# Mutations in a minibinder against an NFACT RNA-binding domain-containing protein

The target was an NFACT RNA-binding domain-containing protein from Phycodnaviridae, or possibly one domain of it.

Target sequence: MRHYNKMKTFISHDGIKIFVGENAKDNDVLTESAYPNEWWMHVSGHPGSHVVISHEGDLLPKETKTDAAALAAHFSKARGQKMTKVDLCRVRETTKGKVAGQVYLDGNVMQLTMFMNKEKPRLERLFSRISPQ

Starting binder: EEEEEEASSREKLRYVLRRLVRSYRSYREEGGDPESLEIYRVAIEDYSKDPRILSVFERFLEAVERGDLEEASRYLRELVRLAS

Predicted starting complex, target first:
Amino acid sequence: MRHYNKMKTFISHDGIKIFVGENAKDNDVLTESAYPNEWWMHVSGHPGSHVVISHEGDLLPKETKTDAAALAAHFSKARGQKMTKVDLCRVRETTKGKVAGQVYLDGNVMQLTMFMNKEKPRLERLFSRISPQ
Amino acid sequence: EEEEEEASSREKLRYVLRRLVRSYRSYREEGGDPESLEIYRVAIEDYSKDPRILSVFERFLEAVERGDLEEASRYLRELVRLAS
Repeated sequence: MRHYNKMKTFISHDGIKIFVGENAKDNDVLTESAYPNEWWMHVSGHPGSHVVISHEGDLLPKETKTDAAALAAHFSKARGQKMTKVDLCRVRETTKGKVAGQVYLDGNVMQLTMFMNKEKPRLERLFSRISPQ
Repeated sequence: EEEEEEASSREKLRYVLRRLVRSYRSYREEGGDPESLEIYRVAIEDYSKDPRILSVFERFLEAVERGDLEEASRYLRELVRLAS
């Protein structure tokens, strides 16, 4: 089982683990150690945590996708915005930059729009179900 | 089951080493923080039980730290060979 030092781990609505980096080094360890087919998220255009979903399937369950995107927006410099965009891709579509936590995205990158004022109950549920790594 | 997990871990190790090689080429060509190479320790330890692989990776990092990039490159090639 993978061990990510000093990272937050959440359990999605669907029982899927979601990993969230706590700083630039954690983000690099998380992203560079993740499986290539796992899903990756990060808030668009702002500093924020890298988020990896422990799911390799082509179909990412809708509630898990929304859970992970809400976490990415929450653990970012865009926290508090009513509308936040989140990038979504496979880990294999990330390339580490030279600066800690820096990532370039290439390939099939999707973008989700999050309206965070509607997600308070979701975040409360996620924080109540944090799983130790 | 054990053989399938070992084969899967070996494939993931090879994948991680390709990412390490890419990061090392950037480091060698443009410089940077040796910590950008050290981060791969976590995945290598997770995907390999072979103490030779761990030992060679540590020697690679030591060579990087002392600036001996010819030796670092040699250890990296050995690491890739062991994982093949």

All interfaces here were computer models, and the effects on binding were predicted from them rather than measured.

Variant 1. A43I, in binder helix 2, ranked better than the starting design. Alanine had touched only target S33, whereas isoleucine also reached V29 and E32, probably filling space along that target helix. Although binder E35 lost its salt bridge to target K25, this variant became the template, the design on which further mutations were made.

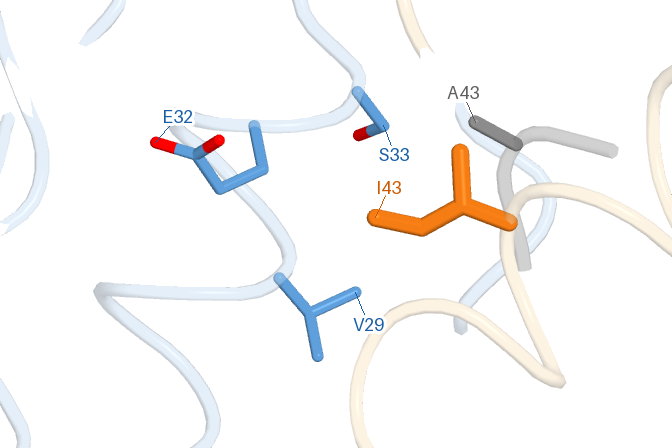
A43I with target V29, E32 and S33; the old side chain is gray, the new one orange and the target's residues blue. In every panel, a dashed line is a polar contact in that particular model; the text counts only contacts that most of the models share.

Variant 2. I39R with Y40H, both in helix 2, was predicted to be very harmful. Binder I39 had rested against target K25, D28, E32 and K96, and Y40 had hydrogen-bonded to target E32. No reliable binding mode emerged. Arginine may have been repelled by the lysines, or histidine may have fallen short of the glutamate.

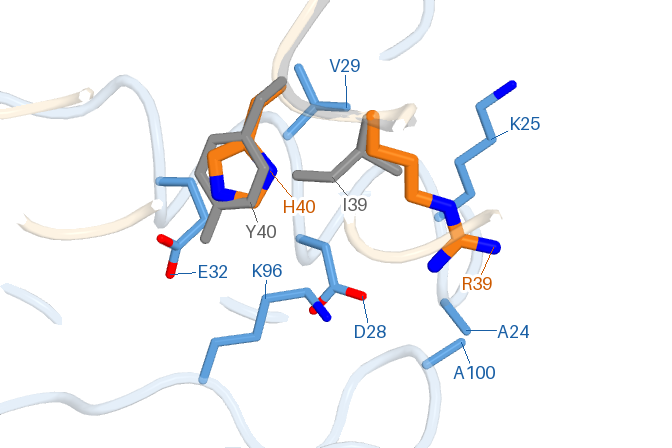
I39R and Y40H overlaid on the template's pose, near target K25, D28, E32 and K96.

Variant 3. R22I in helix 1, with Y40V and I43M in helix 2, ranked far worse. In the template, binder R22 had touched target T95, while Y40 and I43 met the target helix around E32. The variant could not be placed with confidence. Valine's inability to supply tyrosine's hydrogen bond was one possible cause.

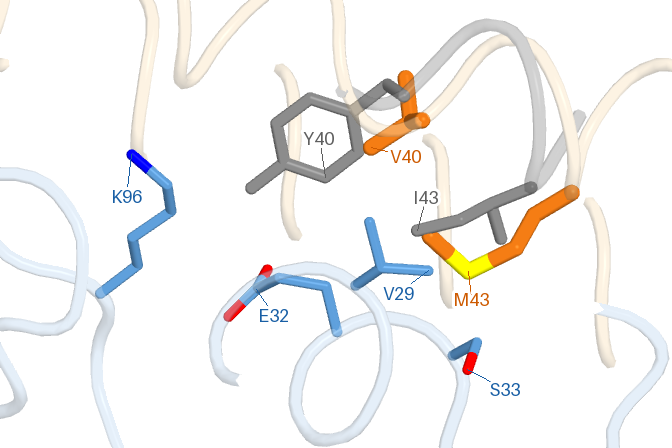
I43M and Y40V overlaid on the template's pose, with target V29, E32, S33 and K96.

Variant 4. The predicted effect of L17V and S26V, in helix 1, was positive. Position 17 had no consistent target contact with either residue. Serine 26 had only grazed target K98, but valine packed against G97 and Y104, and binder E30 gained a hydrogen bond to that tyrosine. Added nonpolar packing was a plausible explanation, though neither mutation was tested alone. Both entered the template.

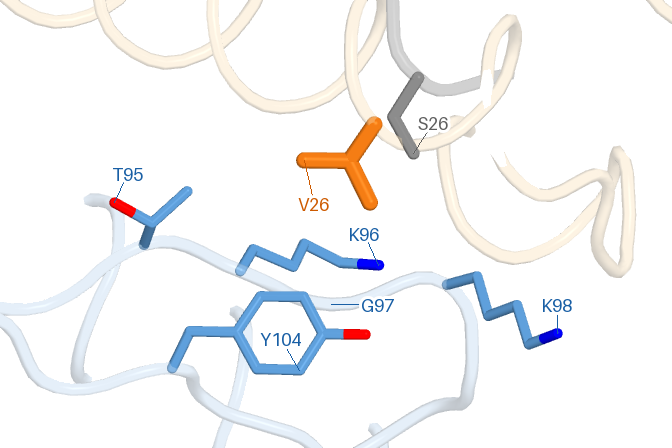
S26V with target G97, K98 and Y104.

Variant 5. K12I in helix 1 and S36T in helix 2 together ranked far worse. Isoleucine still touched target Y35 but lacked lysine's hydrogen bond to it. Position 36 traded a backbone hydrogen bond to target K96 for packing against K98 and V99, which perhaps could not offset the lost polar contacts.

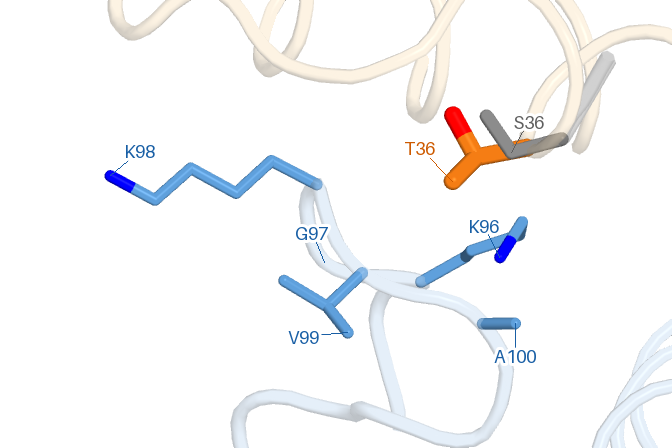
S36T with target K96, K98 and V99.

Variant 6. R19K in helix 1 plus D46K in helix 2 had a strongly negative predicted effect. Lysine 19 retained arginine's salt bridge to target E32 and hydrogen bonds to T94, so those contacts did not explain the drop. Position 46 lost its salt bridge to target R2 and hydrogen bond to H3; placing a positive charge near that arginine may have contributed.

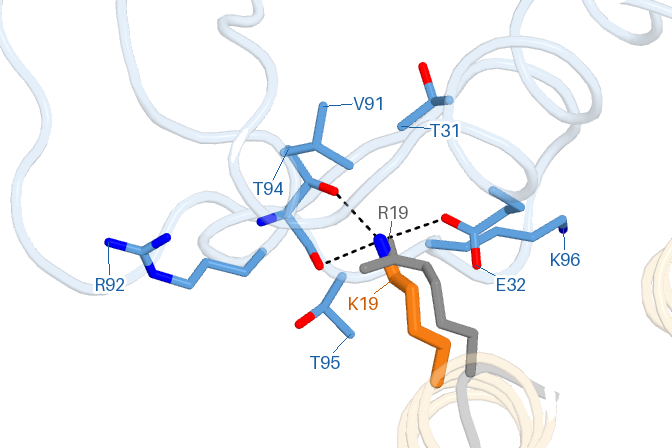
R19K with target E32, V91 and T94.

Variant 7. K12R and R22N in helix 1, with S36D in helix 2, were predicted to be harmless but brought no gain, so the template stayed. Hydrogen bonds disappeared from binder position 12 to target Y35, from 22 to T94 and T95, and from 36 to K96. Either they mattered little, or new packing between binder V26 and target K98 compensated.

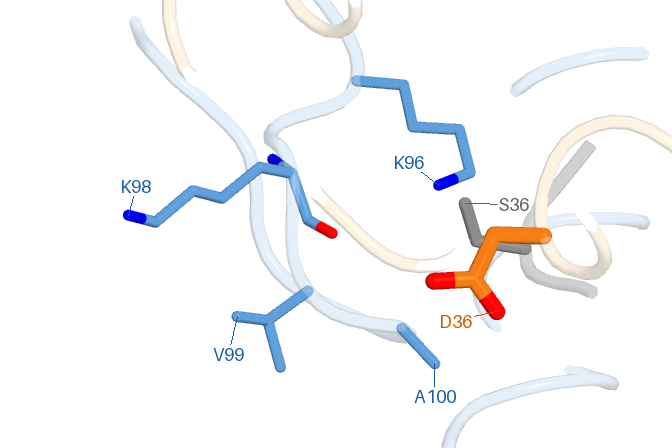
S36D with target K96, K98, V99 and A100.

Variant 8. Combining R19L in helix 1 with V42L in helix 2 was predicted to be very harmful, and left the binder's placement uncertain. Leucine could not reproduce arginine's polar bonds to target E32 and T94. Crowding at target V29, where binder V42 had packed, was also possible.

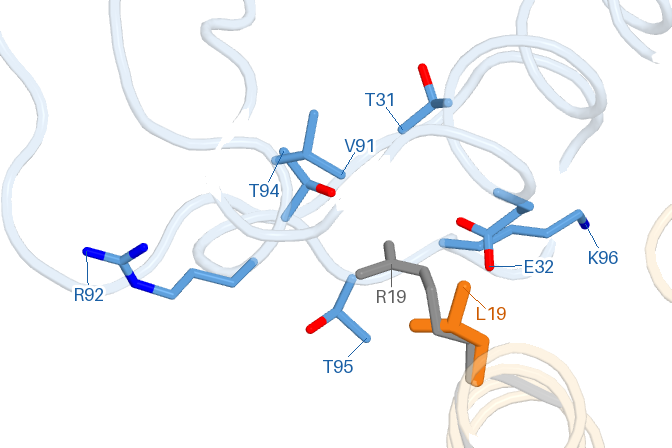
R19L overlaid on the template's pose, near target E32 and T94.

Variant 9. Y40E alone ranked far worse. This helix 2 tyrosine had hydrogen-bonded to target E32 and lain against both E32 and K96. With glutamate, no dependable complex was modelled, probably because the aromatic packing and hydrogen-bond donor were gone and like charges would have faced each other.

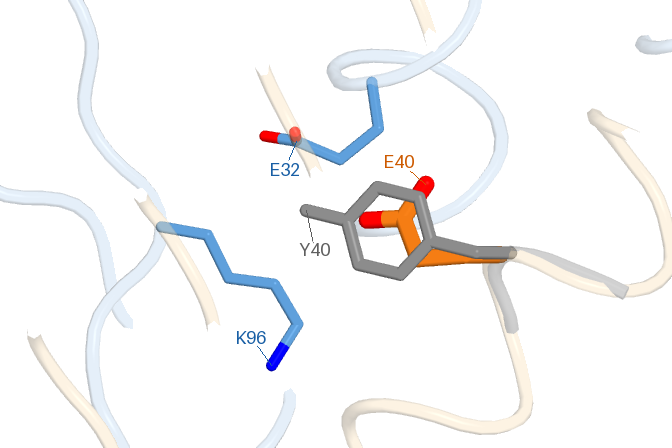
Y40E overlaid on the template's pose, with target E32 and K96.

Variant 10. For R22H and S23W, neighbors in helix 1, the predicted effect was strongly negative. Histidine lost arginine's hydrogen bonds to target T94 and T95, while tryptophan, like serine, touched K96. Variant 7 had tolerated losing those bonds, so tryptophan's bulk seemed the likelier cause. Binder E30, S36 and I39 also lost contacts.

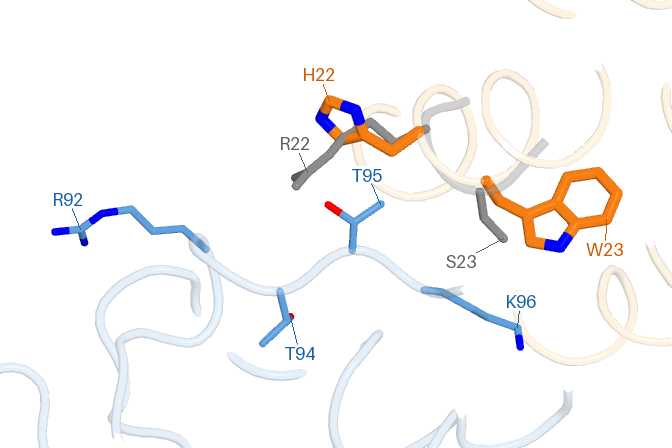
R22H and S23W with target T94, T95 and K96.

Variant 11. The helix 1 pair Y15D and R19K ranked far worse and gave no trustworthy arrangement of the complex. Aspartate removed the ring that had rested on target P36, a favorable kind of partner for proline. However, both variants containing R19K fared badly, so the lysine may have shared responsibility.

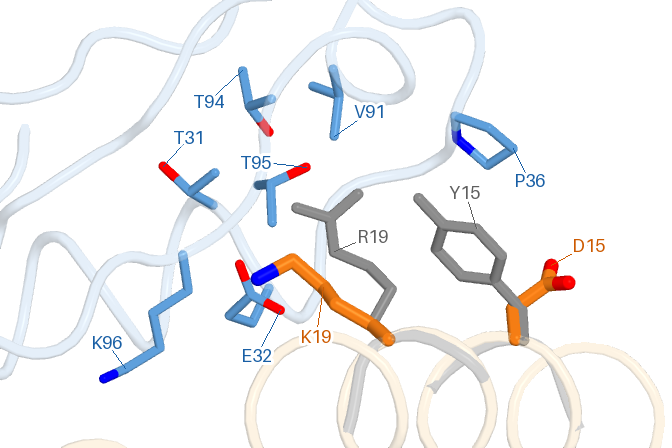
R19K and Y15D overlaid on the template's pose, near target E32, P36 and T94.

Variant 12. R22D in helix 1, with Y40L and D46L in helix 2, was predicted to be very harmful. The replaced side chains had made polar bonds to target T94 and T95, to E32, and to R2 and H3, respectively. The leucines could not form such bonds, but without a reliable model the cause remained unresolved.

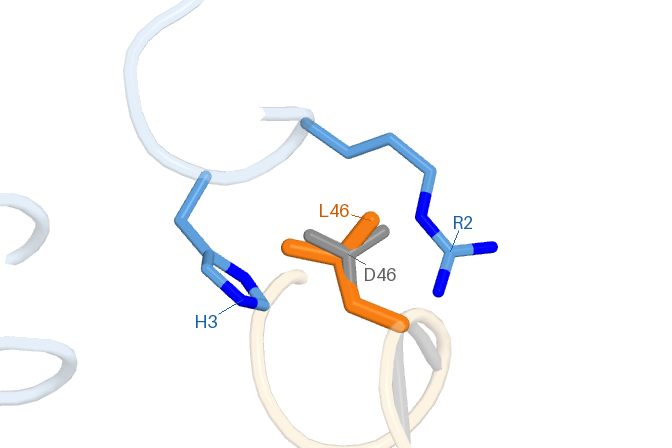
D46L overlaid on the template's pose, with target R2 and H3.

Variant 13. K12R and S23T in helix 1, with S36N in helix 2, were predicted to be helpful and joined the template. Arginine stayed against target Y35 and hydrogen-bonded to the S33 backbone, while threonine kept the contact with target K96. Asparagine hydrogen-bonded to target K96 and the backbone of K98 and A100. Its amide, both donor and acceptor, may have suited this loop better than the threonine or aspartate tried earlier, though its contribution was not isolated.

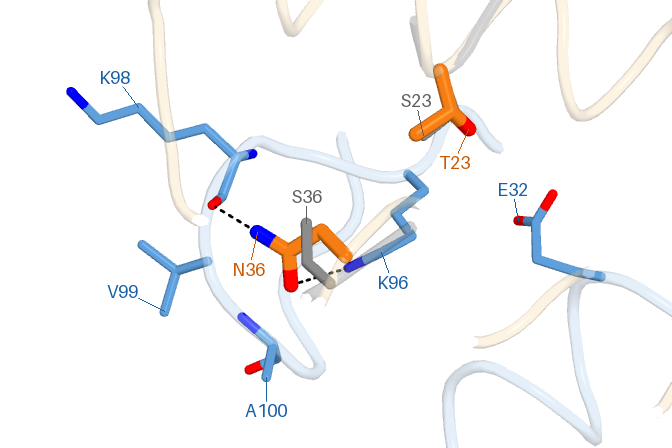
S36N and S23T with target K96, K98 and A100.

Variant 14. R12W in helix 1 with N36Q in helix 2 ranked worse than the new template. Tryptophan lay across target S33, A34 and Y35 but lost the backbone hydrogen bond. The longer glutamine kept bonds to target K96 and A100 but not K98. Either loss could have accounted for the decline.

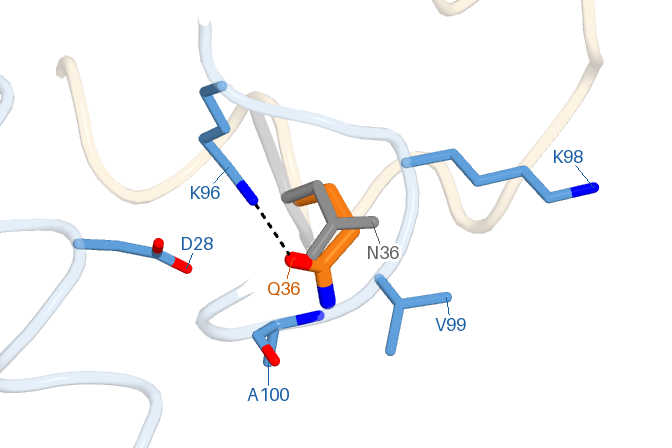
N36Q with target K96, K98 and A100.

Variant 15. T23E and V26T in helix 1, plus D46T in helix 2, had a large negative predicted effect, with no convincing binding mode. Binder T23 and V26 had packed along target K96 to K98, whereas D46 by now only brushed target H3. Added charge and polarity may have disturbed the loop packing.

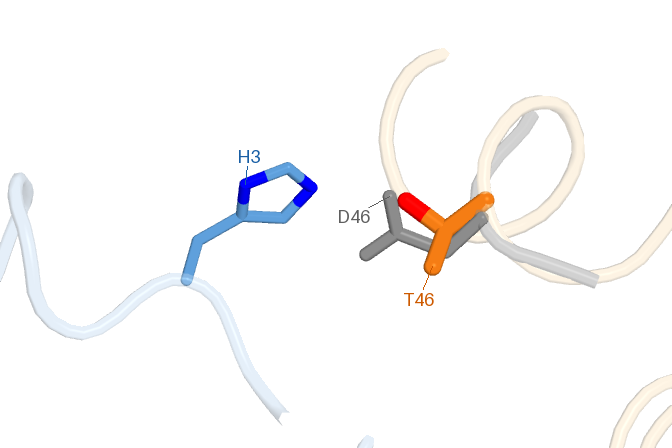
D46T overlaid on the template's pose, with target H3.

Variant 16. R22Q in helix 1 and D46Q in helix 2 ranked about level with the template and were not kept. Position 22 exchanged a hydrogen bond to the target T94 backbone for packing against T95. Position 46 remained marginal, skimming target R2 instead of H3. Neither original side chain appeared essential here.

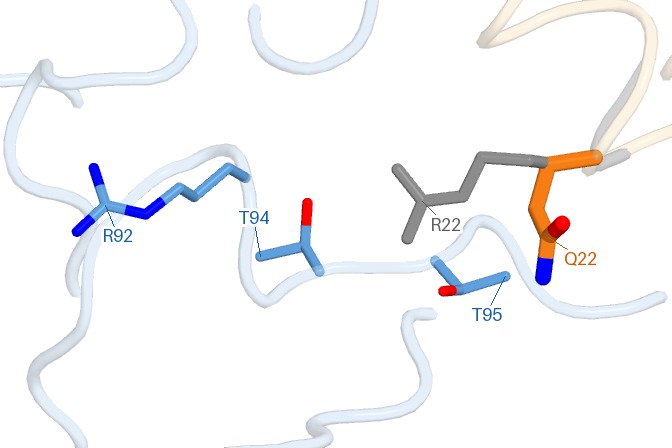
R22Q with target R92, T94 and T95.

Variant 17. R19M and E30Q, both in helix 1, ranked far worse, and the binder's position became uncertain. Methionine could replace neither the salt bridge to target E32 nor the hydrogen bonds to V91 and T94. That seemed the likelier cause, since glutamine could in principle still bond to target Y104.

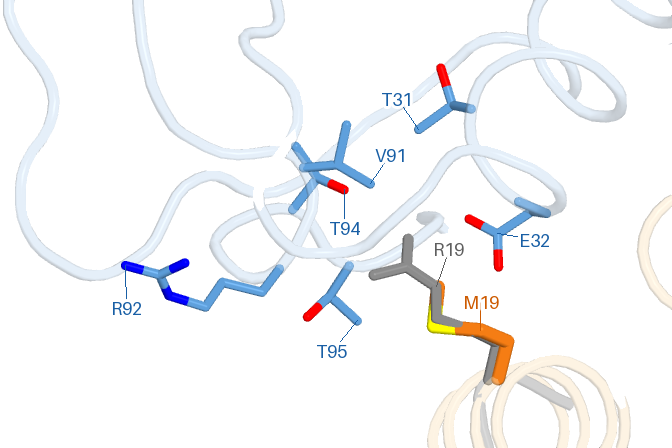
R19M overlaid on the template's pose, near target E32, V91 and T94.

The best design was variant 13, carrying K12R, L17V, S23T, S26V, S36N and A43I. It ranked far better than the start, and its interface was predicted with confidence.

Final binder: EEEEEEASSRERLRYVVRRLVRTYRVYREEGGDPENLEIYRVIIEDYSKDPRILSVFERFLEAVERGDLEEASRYLRELVRLAS

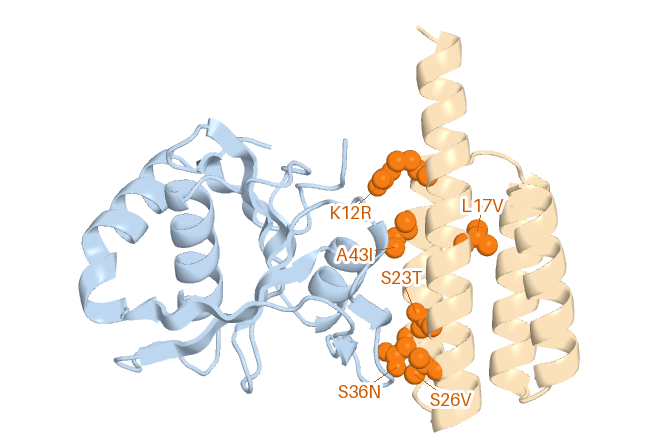
The final complex, with the target pale blue, the binder pale orange and side chains that differ from the start as orange spheres.

Overall, the predictions favored a binder that engaged target E32 from two helices, through an arginine at 19 that also bonded to target V91 and T94, and a tyrosine at 40. Every variant altering either ranked far worse, although only Y40E was tested alone. Branched nonpolar residues at binder positions 39, 42 and 43 covered the target helix from K25 to S33, with A43I the only gain traced to a single mutation.

Along the target's K96 to A100 stretch, the preferred binder residues were compact: threonine at 23, valine at 26 and a hydrogen-bonding asparagine at 36. Binder R12, Y15 and E30 completed the interface at target Y35, P36 and Y104, respectively, while positions 22 and 46 tolerated glutamine.

The predictions argued against glutamate at binder position 40. Less directly, through combined mutations, they disfavored replacing R19, losing the ring at 15 or the hydrogen-bonding basic residue at 12, adding bulk at 23, and placing positive charge at 39 or 46.